Reading a minibinder interface against a DUF3244 domain

This site asks a binder to cover a greasy patch without stranding the polar groups around it. The target, a DUF3244 domain-containing protein from a Chitinophagales bacterium, displays F27, F38 and M78 on its strands, with the acids D25, D29 and D76 alongside. Every structure and outcome here is computed, so each verdict comes from a model and not from an experiment.

Target sequence: MKFFSTLCALFLSVLFSRAQTKILDSFIDWPSGNLTVFLSDSLPVQSVQILIGSAPDSSDLSNQTFSLGTNLTEADNMLILPIGSFSHGDYYMDILVTVEGNTVAEMEYKATYSN

Starting binder, 83 residues: DDDDKNKKHFVIVKFEEDHGWAYEYDKDVTGKVKVTVNVNGIDVDVEIEVKSSDDVEVKYDEDDLKKLEKKGIEPSVKVLEVN

Modelled complex:
Amino acid sequence: MKFFSTLCALFLSVLFSRAQTKILDSFIDWPSGNLTVFLSDSLPVQSVQILIGSAPDSSDLSNQTFSLGTNLTEADNMLILPIGSFSHGDYYMDILVTVEGNTVAEMEYKATYSN
Amino acid sequence: DDDDKNKKHFVIVKFEEDHGWAYEYDKDVTGKVKVTVNVNGIDVDVEIEVKSSDDVEVKYDEDDLKKLEKKGIEPSVKVLEVN
């Protein structure tokens, strides 16, 4: 059986606010321990803070900050951040991106590493 | 006008809401790219074909797709156009 993905158009994308960076999507490659964060622009990112909790509104499992000049190499629409290895389970992610000029973009979601 | 021509295009293939893989493509270059993505221990062969500026098709190996279906995983595709 052949499976087609027919995504042709996009967009919908209504980027009304070009002056403010937004997180468009985020996801994890569990085997590599890399978190991907997609941004609405390629402005310089000063830092990305990743909070990982075992329950909503918690950060008991991880609290990492990636900073420009140490862990971030250059601005791009796609950030790949090595957050480390996790066992199978449910996690509550909170991602905070600080861009030059003090704008903070945030995304929260539940992530599941299934068996 | 000319700024619209400098936008980047990405195709994101998701296997669960939180597990995905992304590929940047040039909207003006047609062709096929093949990649293997590990999803919960399953190596899934993915073929991405750019047919035109707005027509990107993603295909999965049929046997790999059956393995995903047995685990209740249905892949999805999202295309992003960003500055």

Each candidate is compared with the parent, the best design so far. Substitutions are always in the binder.

Binder E17, in a loop, only grazes target S26. Does E17->G make this a weaker binder?

Prediction: No, binding is about the same, and the parent stays. G17 makes no lasting contact, and the glutamate seems to contribute little in this pose.

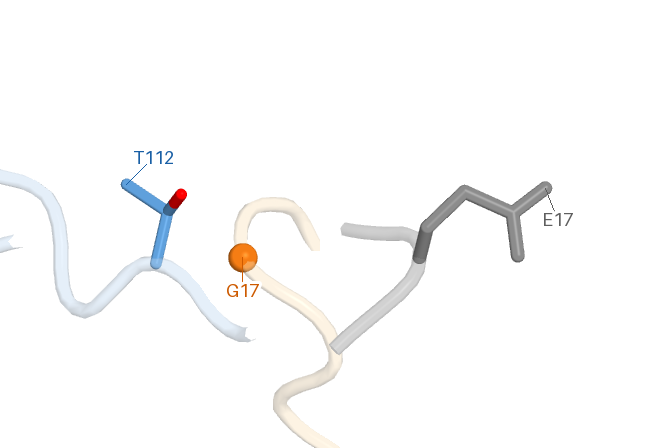
E17->G near target T112, with the old side chain gray, the new residue orange and the target blue. In every panel, a dashed line is a polar contact in that particular model; some don't hold up in repeat predictions, and the text doesn't count them.

On the binder's second strand, G20 brushes target F27 and I28, while A22 rests on target F38. Would G20->K with A22->V mature affinity?

Prediction: No, the pair erodes it severely. The model cannot place the candidate with confidence. Added bulk may hold the strand away from the target, though neither substitution is isolated.

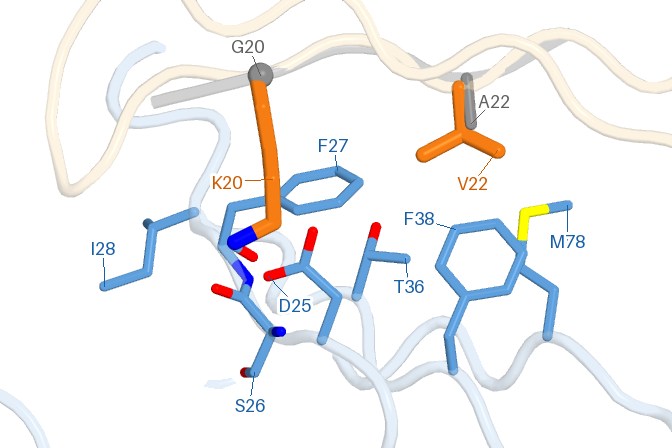
G20->K and A22->V with target F27, I28 and F38.

Binder D4, in the first helix, has no regular partner, and L80, on the sixth strand, lies against target F38. What happens to affinity with D4->E and L80->E?

Prediction: Affinity falls, and no reliable pose emerges. Putting a carboxylate against a phenyl ring is the likelier cause, but D4->E could contribute.

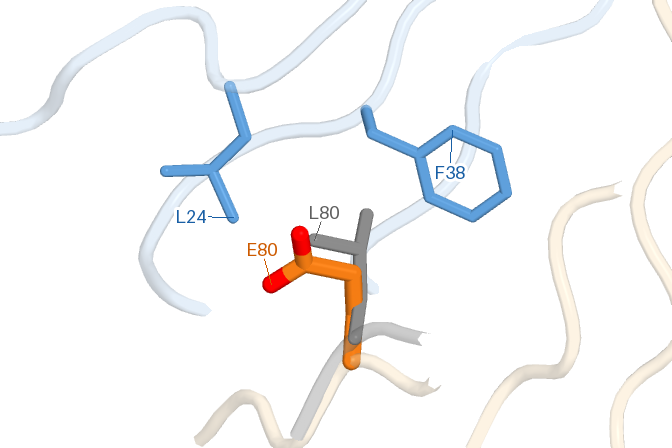
L80->E with target L24 and F38.

Binder I12, on the first strand, contacts target F27 and F38, whereas E62, in the second helix, has no stable contact. Do I12->T and E62->Q improve recognition?

Prediction: No, recognition worsens greatly, leaving the pose uncertain. Smaller, more polar threonine probably covers the two rings poorly, although the pair is only tested together.

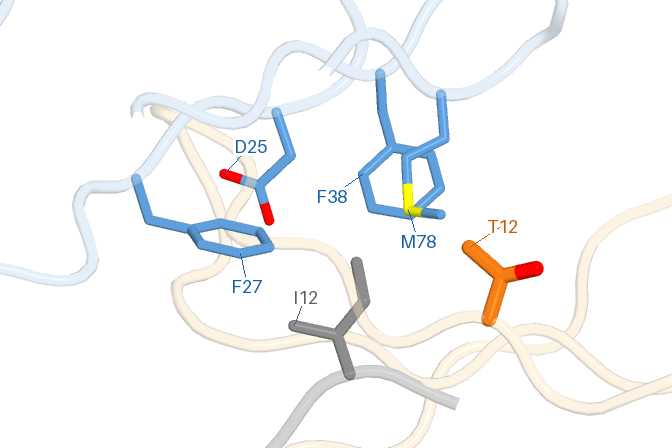
I12->T with target F27 and F38.

Binder H19, on the second strand, leans on target W30. Is the H19->M candidate worse than the parent?

Prediction: No, it is roughly equivalent, and is not kept. Methionine also leans on the tryptophan, suggesting that this contact needs no imidazole.

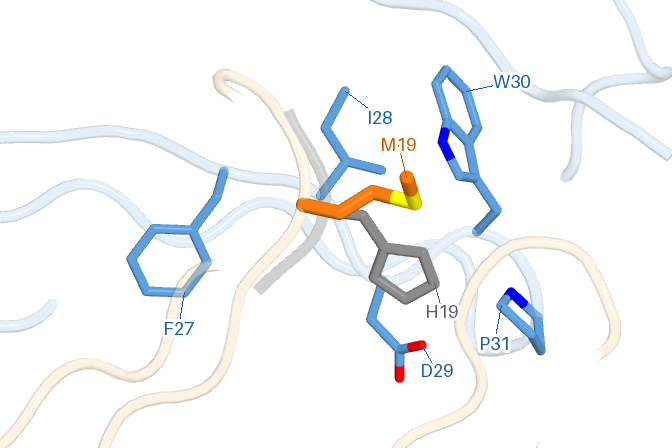
H19->M with target D29, W30 and P31.

Binder K14, on the first strand, forms a salt bridge with target D25 and lies against target F27. How does K14->R compare with the parent?

Prediction: It probably matches the parent, which stays. Arginine preserves both contacts, plausibly because it too carries a positive charge on a long aliphatic stem.

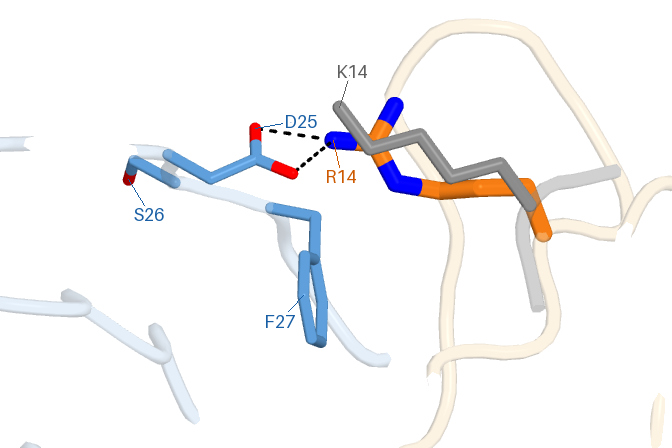
K14->R with target D25 and F27.

Binder P75 is a loop residue without a steady partner, and K78, on the sixth strand, pairs with target D25. Do P75->I and K78->F weaken binding?

Prediction: Yes, it is much weaker, with no trustworthy pose. Phenylalanine cannot supply the salt bridge, and losing proline may also loosen the loop.

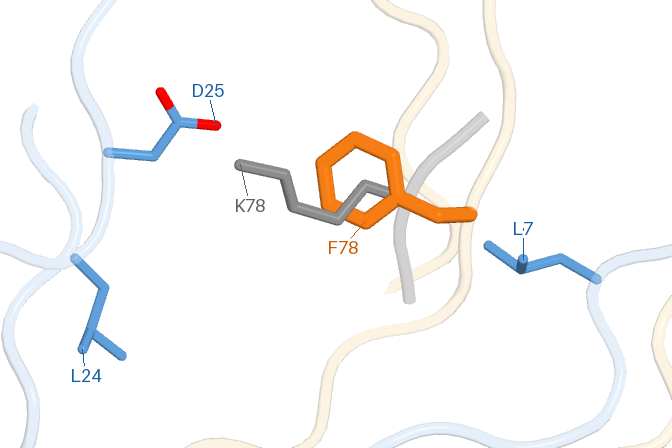
K78->F with target L24 and D25.

Binder V79, on the sixth strand, makes no consistent target contact. Would V79->A count as affinity maturation?

Prediction: No, it erodes affinity, and the pose becomes doubtful. The contacts do not explain this; valine may support the strand carrying K78 and L80.

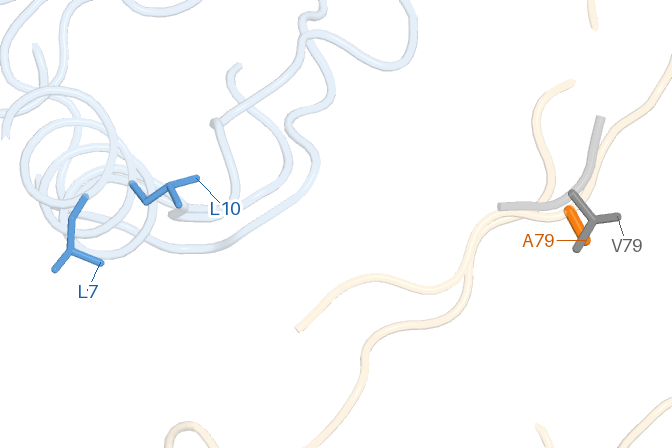
V79->A with target L7 and L10.

Binder D18, on the second strand, pairs backbones with target I28, touches target Y109 and A111, and hydrogen-bonds to the target T112 backbone. What does D18->Q do to affinity?

Prediction: Affinity rises, and this candidate becomes the parent. The pose shifts, with Q18 hydrogen-bonding to target T112 and S114. Binder E17 now reaches target W30 and A111, and binder I12 meets target D25. A longer, neutral amide that both donates and accepts hydrogen bonds may suit this backbone-rich edge better.

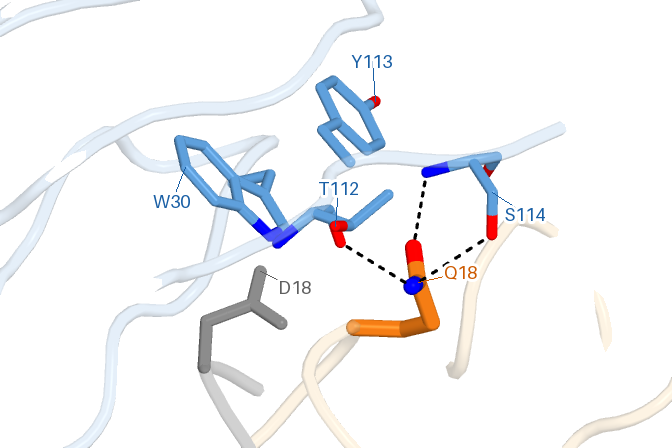
D18->Q with target W30, T112 and S114.

Binder A22 sits against target F38. Does A22->I improve recognition?

Prediction: No, recognition worsens. Isoleucine reaches target F27, F38 and M78, but binder F10 loses target M78, and binder I12 loses target D25 and F27. The larger side chain seems to displace its neighbours, a crowding that would also fit the earlier candidate containing valine.

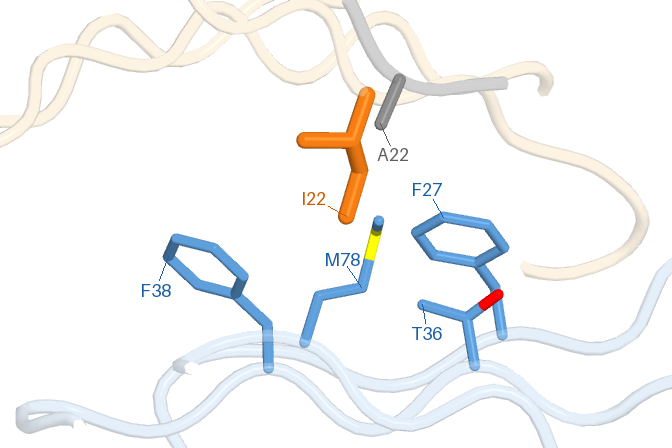
A22->I with target F27, F38 and M78.

Binder F10, on the first strand, covers target F38 and M78, and the terminal N83 hydrogen-bonds through its backbone to target S40 and N77. Is the candidate with F10->Y and N83->D worse than the parent?

Prediction: Yes, it is worse. Y10 keeps both partners, while D83 retains target S40 and trades target N77 for D41 and S42. An acid beside target D41 or a hydroxyl in the greasy patch could be responsible.

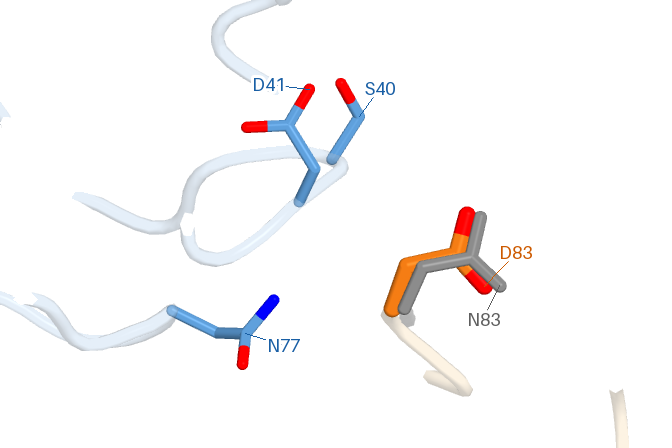
N83->D with target S40, D41 and N77.

Binder K8, on the first strand, forms a salt bridge with target D76. How does K8->Q measure up against the parent?

Prediction: It probably underperforms. Q8 hydrogen-bonds to the target N77 backbone, and binder E17 and Q18 lose their bonds to the target T112 backbone. A neutral hydrogen bond appears to be a poor exchange for the charge pair.

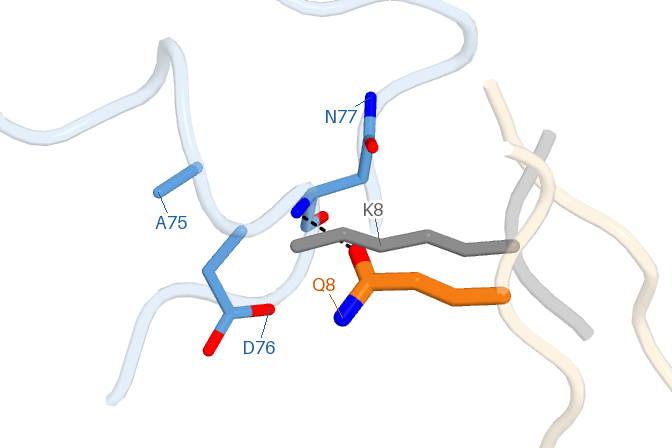
K8->Q with target D76 and N77.

In the current parent, binder E17 hydrogen-bonds to target W30 and T112 and contacts target A111. Does E17->G weaken binding here?

Prediction: No, binding is far stronger, and this becomes the parent. G17 pairs backbones with target S114, and binder Q18 does so with target W30, giving up some earlier hydrogen bonds. Binder H19 meets target P31, and binder G20 bonds to target D29. Glycine probably lets the loop settle closer. The same substitution was neutral beside D18, so its value seems to depend on the pose that comes with Q18.

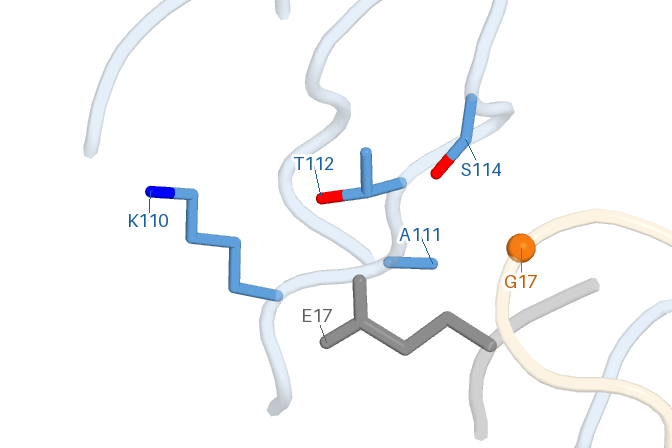
E17->G with target A111, T112 and S114.

Binder G17 shares a backbone hydrogen bond with target S114. Would G17->Q mature affinity?

Prediction: No, it erodes affinity sharply. Q17 touches target A111, but the bond to target S114 disappears, as do the contacts of binder Q18 with target W30 and binder H19 with target P31. Since neutral glutamine and charged glutamate both trail glycine beside Q18, size or backbone freedom probably matters more than charge.

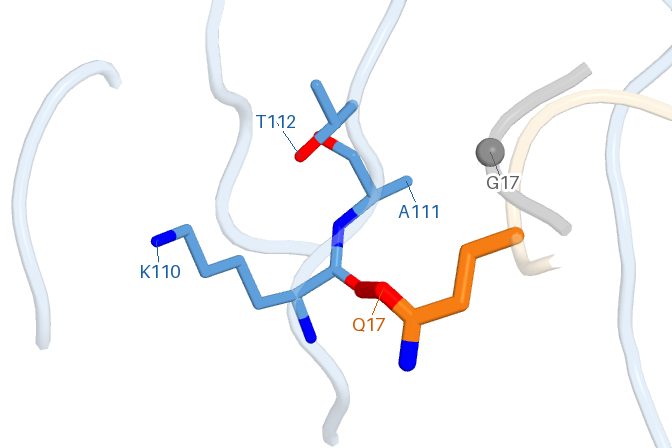
G17->Q with target K110, A111 and T112.

Binder Q18 hydrogen-bonds to the backbones of target W30 and S114, and W21, on the same strand, skims target F27. What happens to affinity with Q18->R and W21->H?

Prediction: Affinity falls steeply, and no dependable pose remains. Arginine may not fit where the amide does, or losing tryptophan may unsettle the binder's fold.

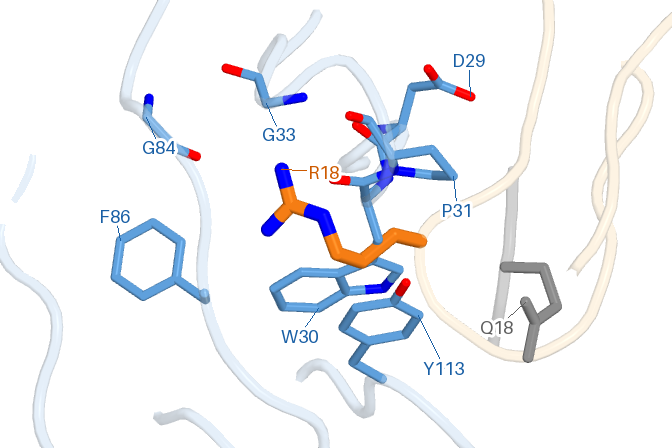
Q18->R with target W30, P31 and Y113.

Binder K78 still forms its salt bridge with target D25. Does K78->I improve recognition?

Prediction: No, recognition is far worse, and the placement is uncertain. This lone substitution, consistent with the earlier phenylalanine candidate, suggests that a hydrophobe cannot replace the cation facing this acid.

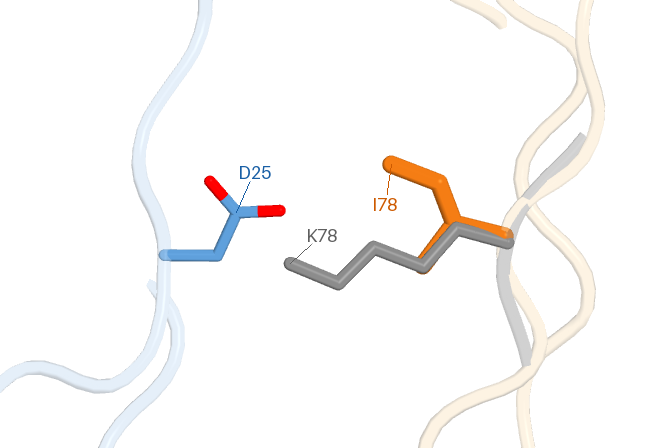
K78->I with target D25.

Binder F10 contacts target F38 and M78, and the binder G20 backbone bonds to target D29. Is the candidate with F10->Y and G20->L worse than the parent?

Prediction: Yes, much worse, with no convincing pose. Leucine may block the strand's close approach, as lysine may have done earlier. However, F10->Y also appears in another losing pair, so the blame cannot be assigned.

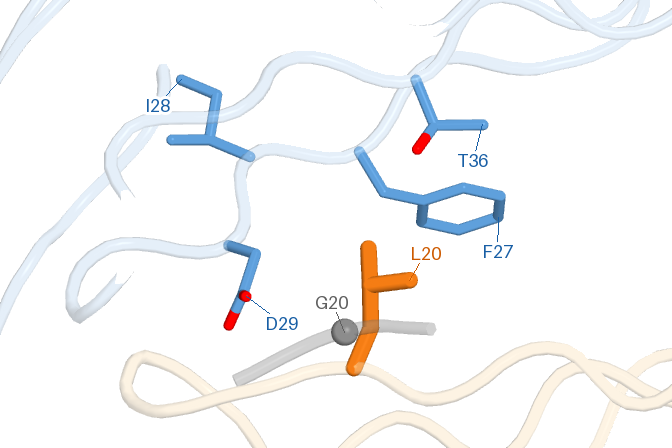
G20->L with target F27, I28 and D29.

Binder H19 now hydrogen-bonds to target D29 and rests on target P31. How does H19->K fare against the parent?

Prediction: It probably underperforms by a wide margin, and the model finds no secure pose. A nearby acid might seem to welcome lysine, so the contacts offer no clear explanation. Methionine was tolerated here, but in a different pose.

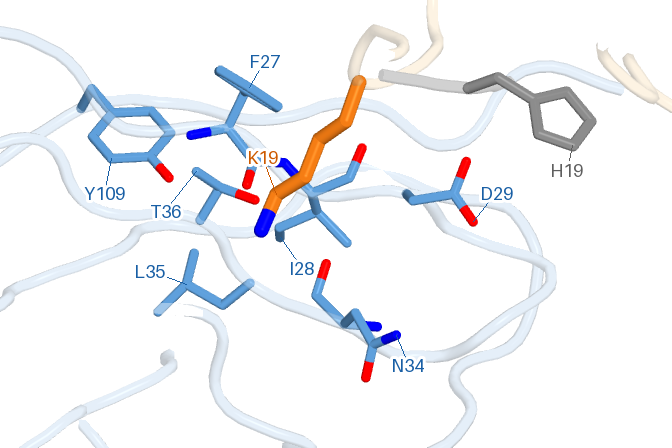
H19->K with target I28, D29 and N34.

Binder E16, in the loop, has no steady partner in this parent, while H19 engages target D29 and P31. Do E16->P and H19->S weaken binding?

Prediction: No, binding is stronger, and both are kept. P16 has no regular contact, and S19 nestles against target D29. Binder G20 loses its bond to that residue, but binder F10 gains target N77, binder A22 gains target F27, and binder N83 pairs backbones with target S40. Proline may stiffen the loop and serine may ease the fit; their contributions cannot be separated.

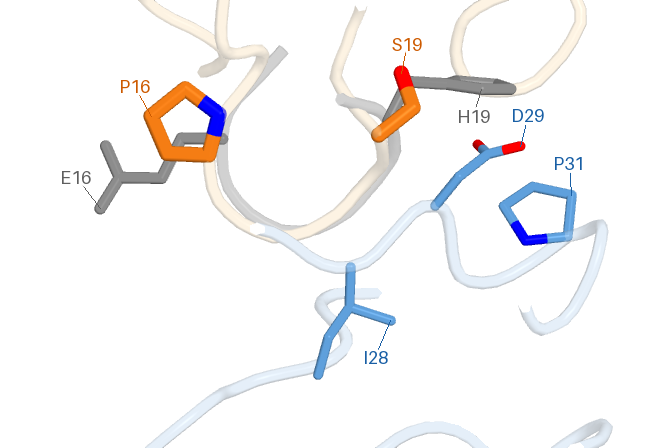
E16->P and H19->S with target I28, D29 and P31.

That candidate is the best overall, carrying E16->P, E17->G, D18->Q and H19->S. Its modelled interface is confident, and it is predicted to bind far better than the starting design.

Final binder: DDDDKNKKHFVIVKFPGQSGWAYEYDKDVTGKVKVTVNVNGIDVDVEIEVKSSDDVEVKYDEDDLKKLEKKGIEPSVKVLEVN

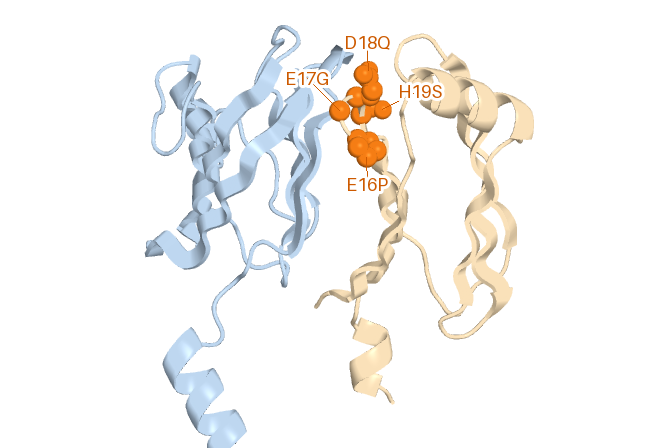
The final complex, with the target pale blue, the binder pale orange and the side chains that differ from the start as orange spheres.

The predictions favor a hydrophobic centre held between charge pairs. Binder F10, I12, A22 and L80 cover target F27, F38 and M78, with a small residue preferred at 22. Binder K8 pairs with target D76, and binder K14 and K78 pair with target D25; arginine also serves at 14. At one edge, the model prefers glycine at 17 and glutamine at 18, bonding to the backbones of target W30 and S114, flanked by proline at 16 and serine at 19 as a pair. Binder V82 and N83 secure the other edge at target S40 and N77.

The predictions argue against removing the positive charge at 8 or 78, enlarging 17 or 22, placing lysine at 19, or trimming V79. More tentatively, because the evidence comes from paired substitutions, they discourage bulk at 20 and added polarity at 10, 12 or 80.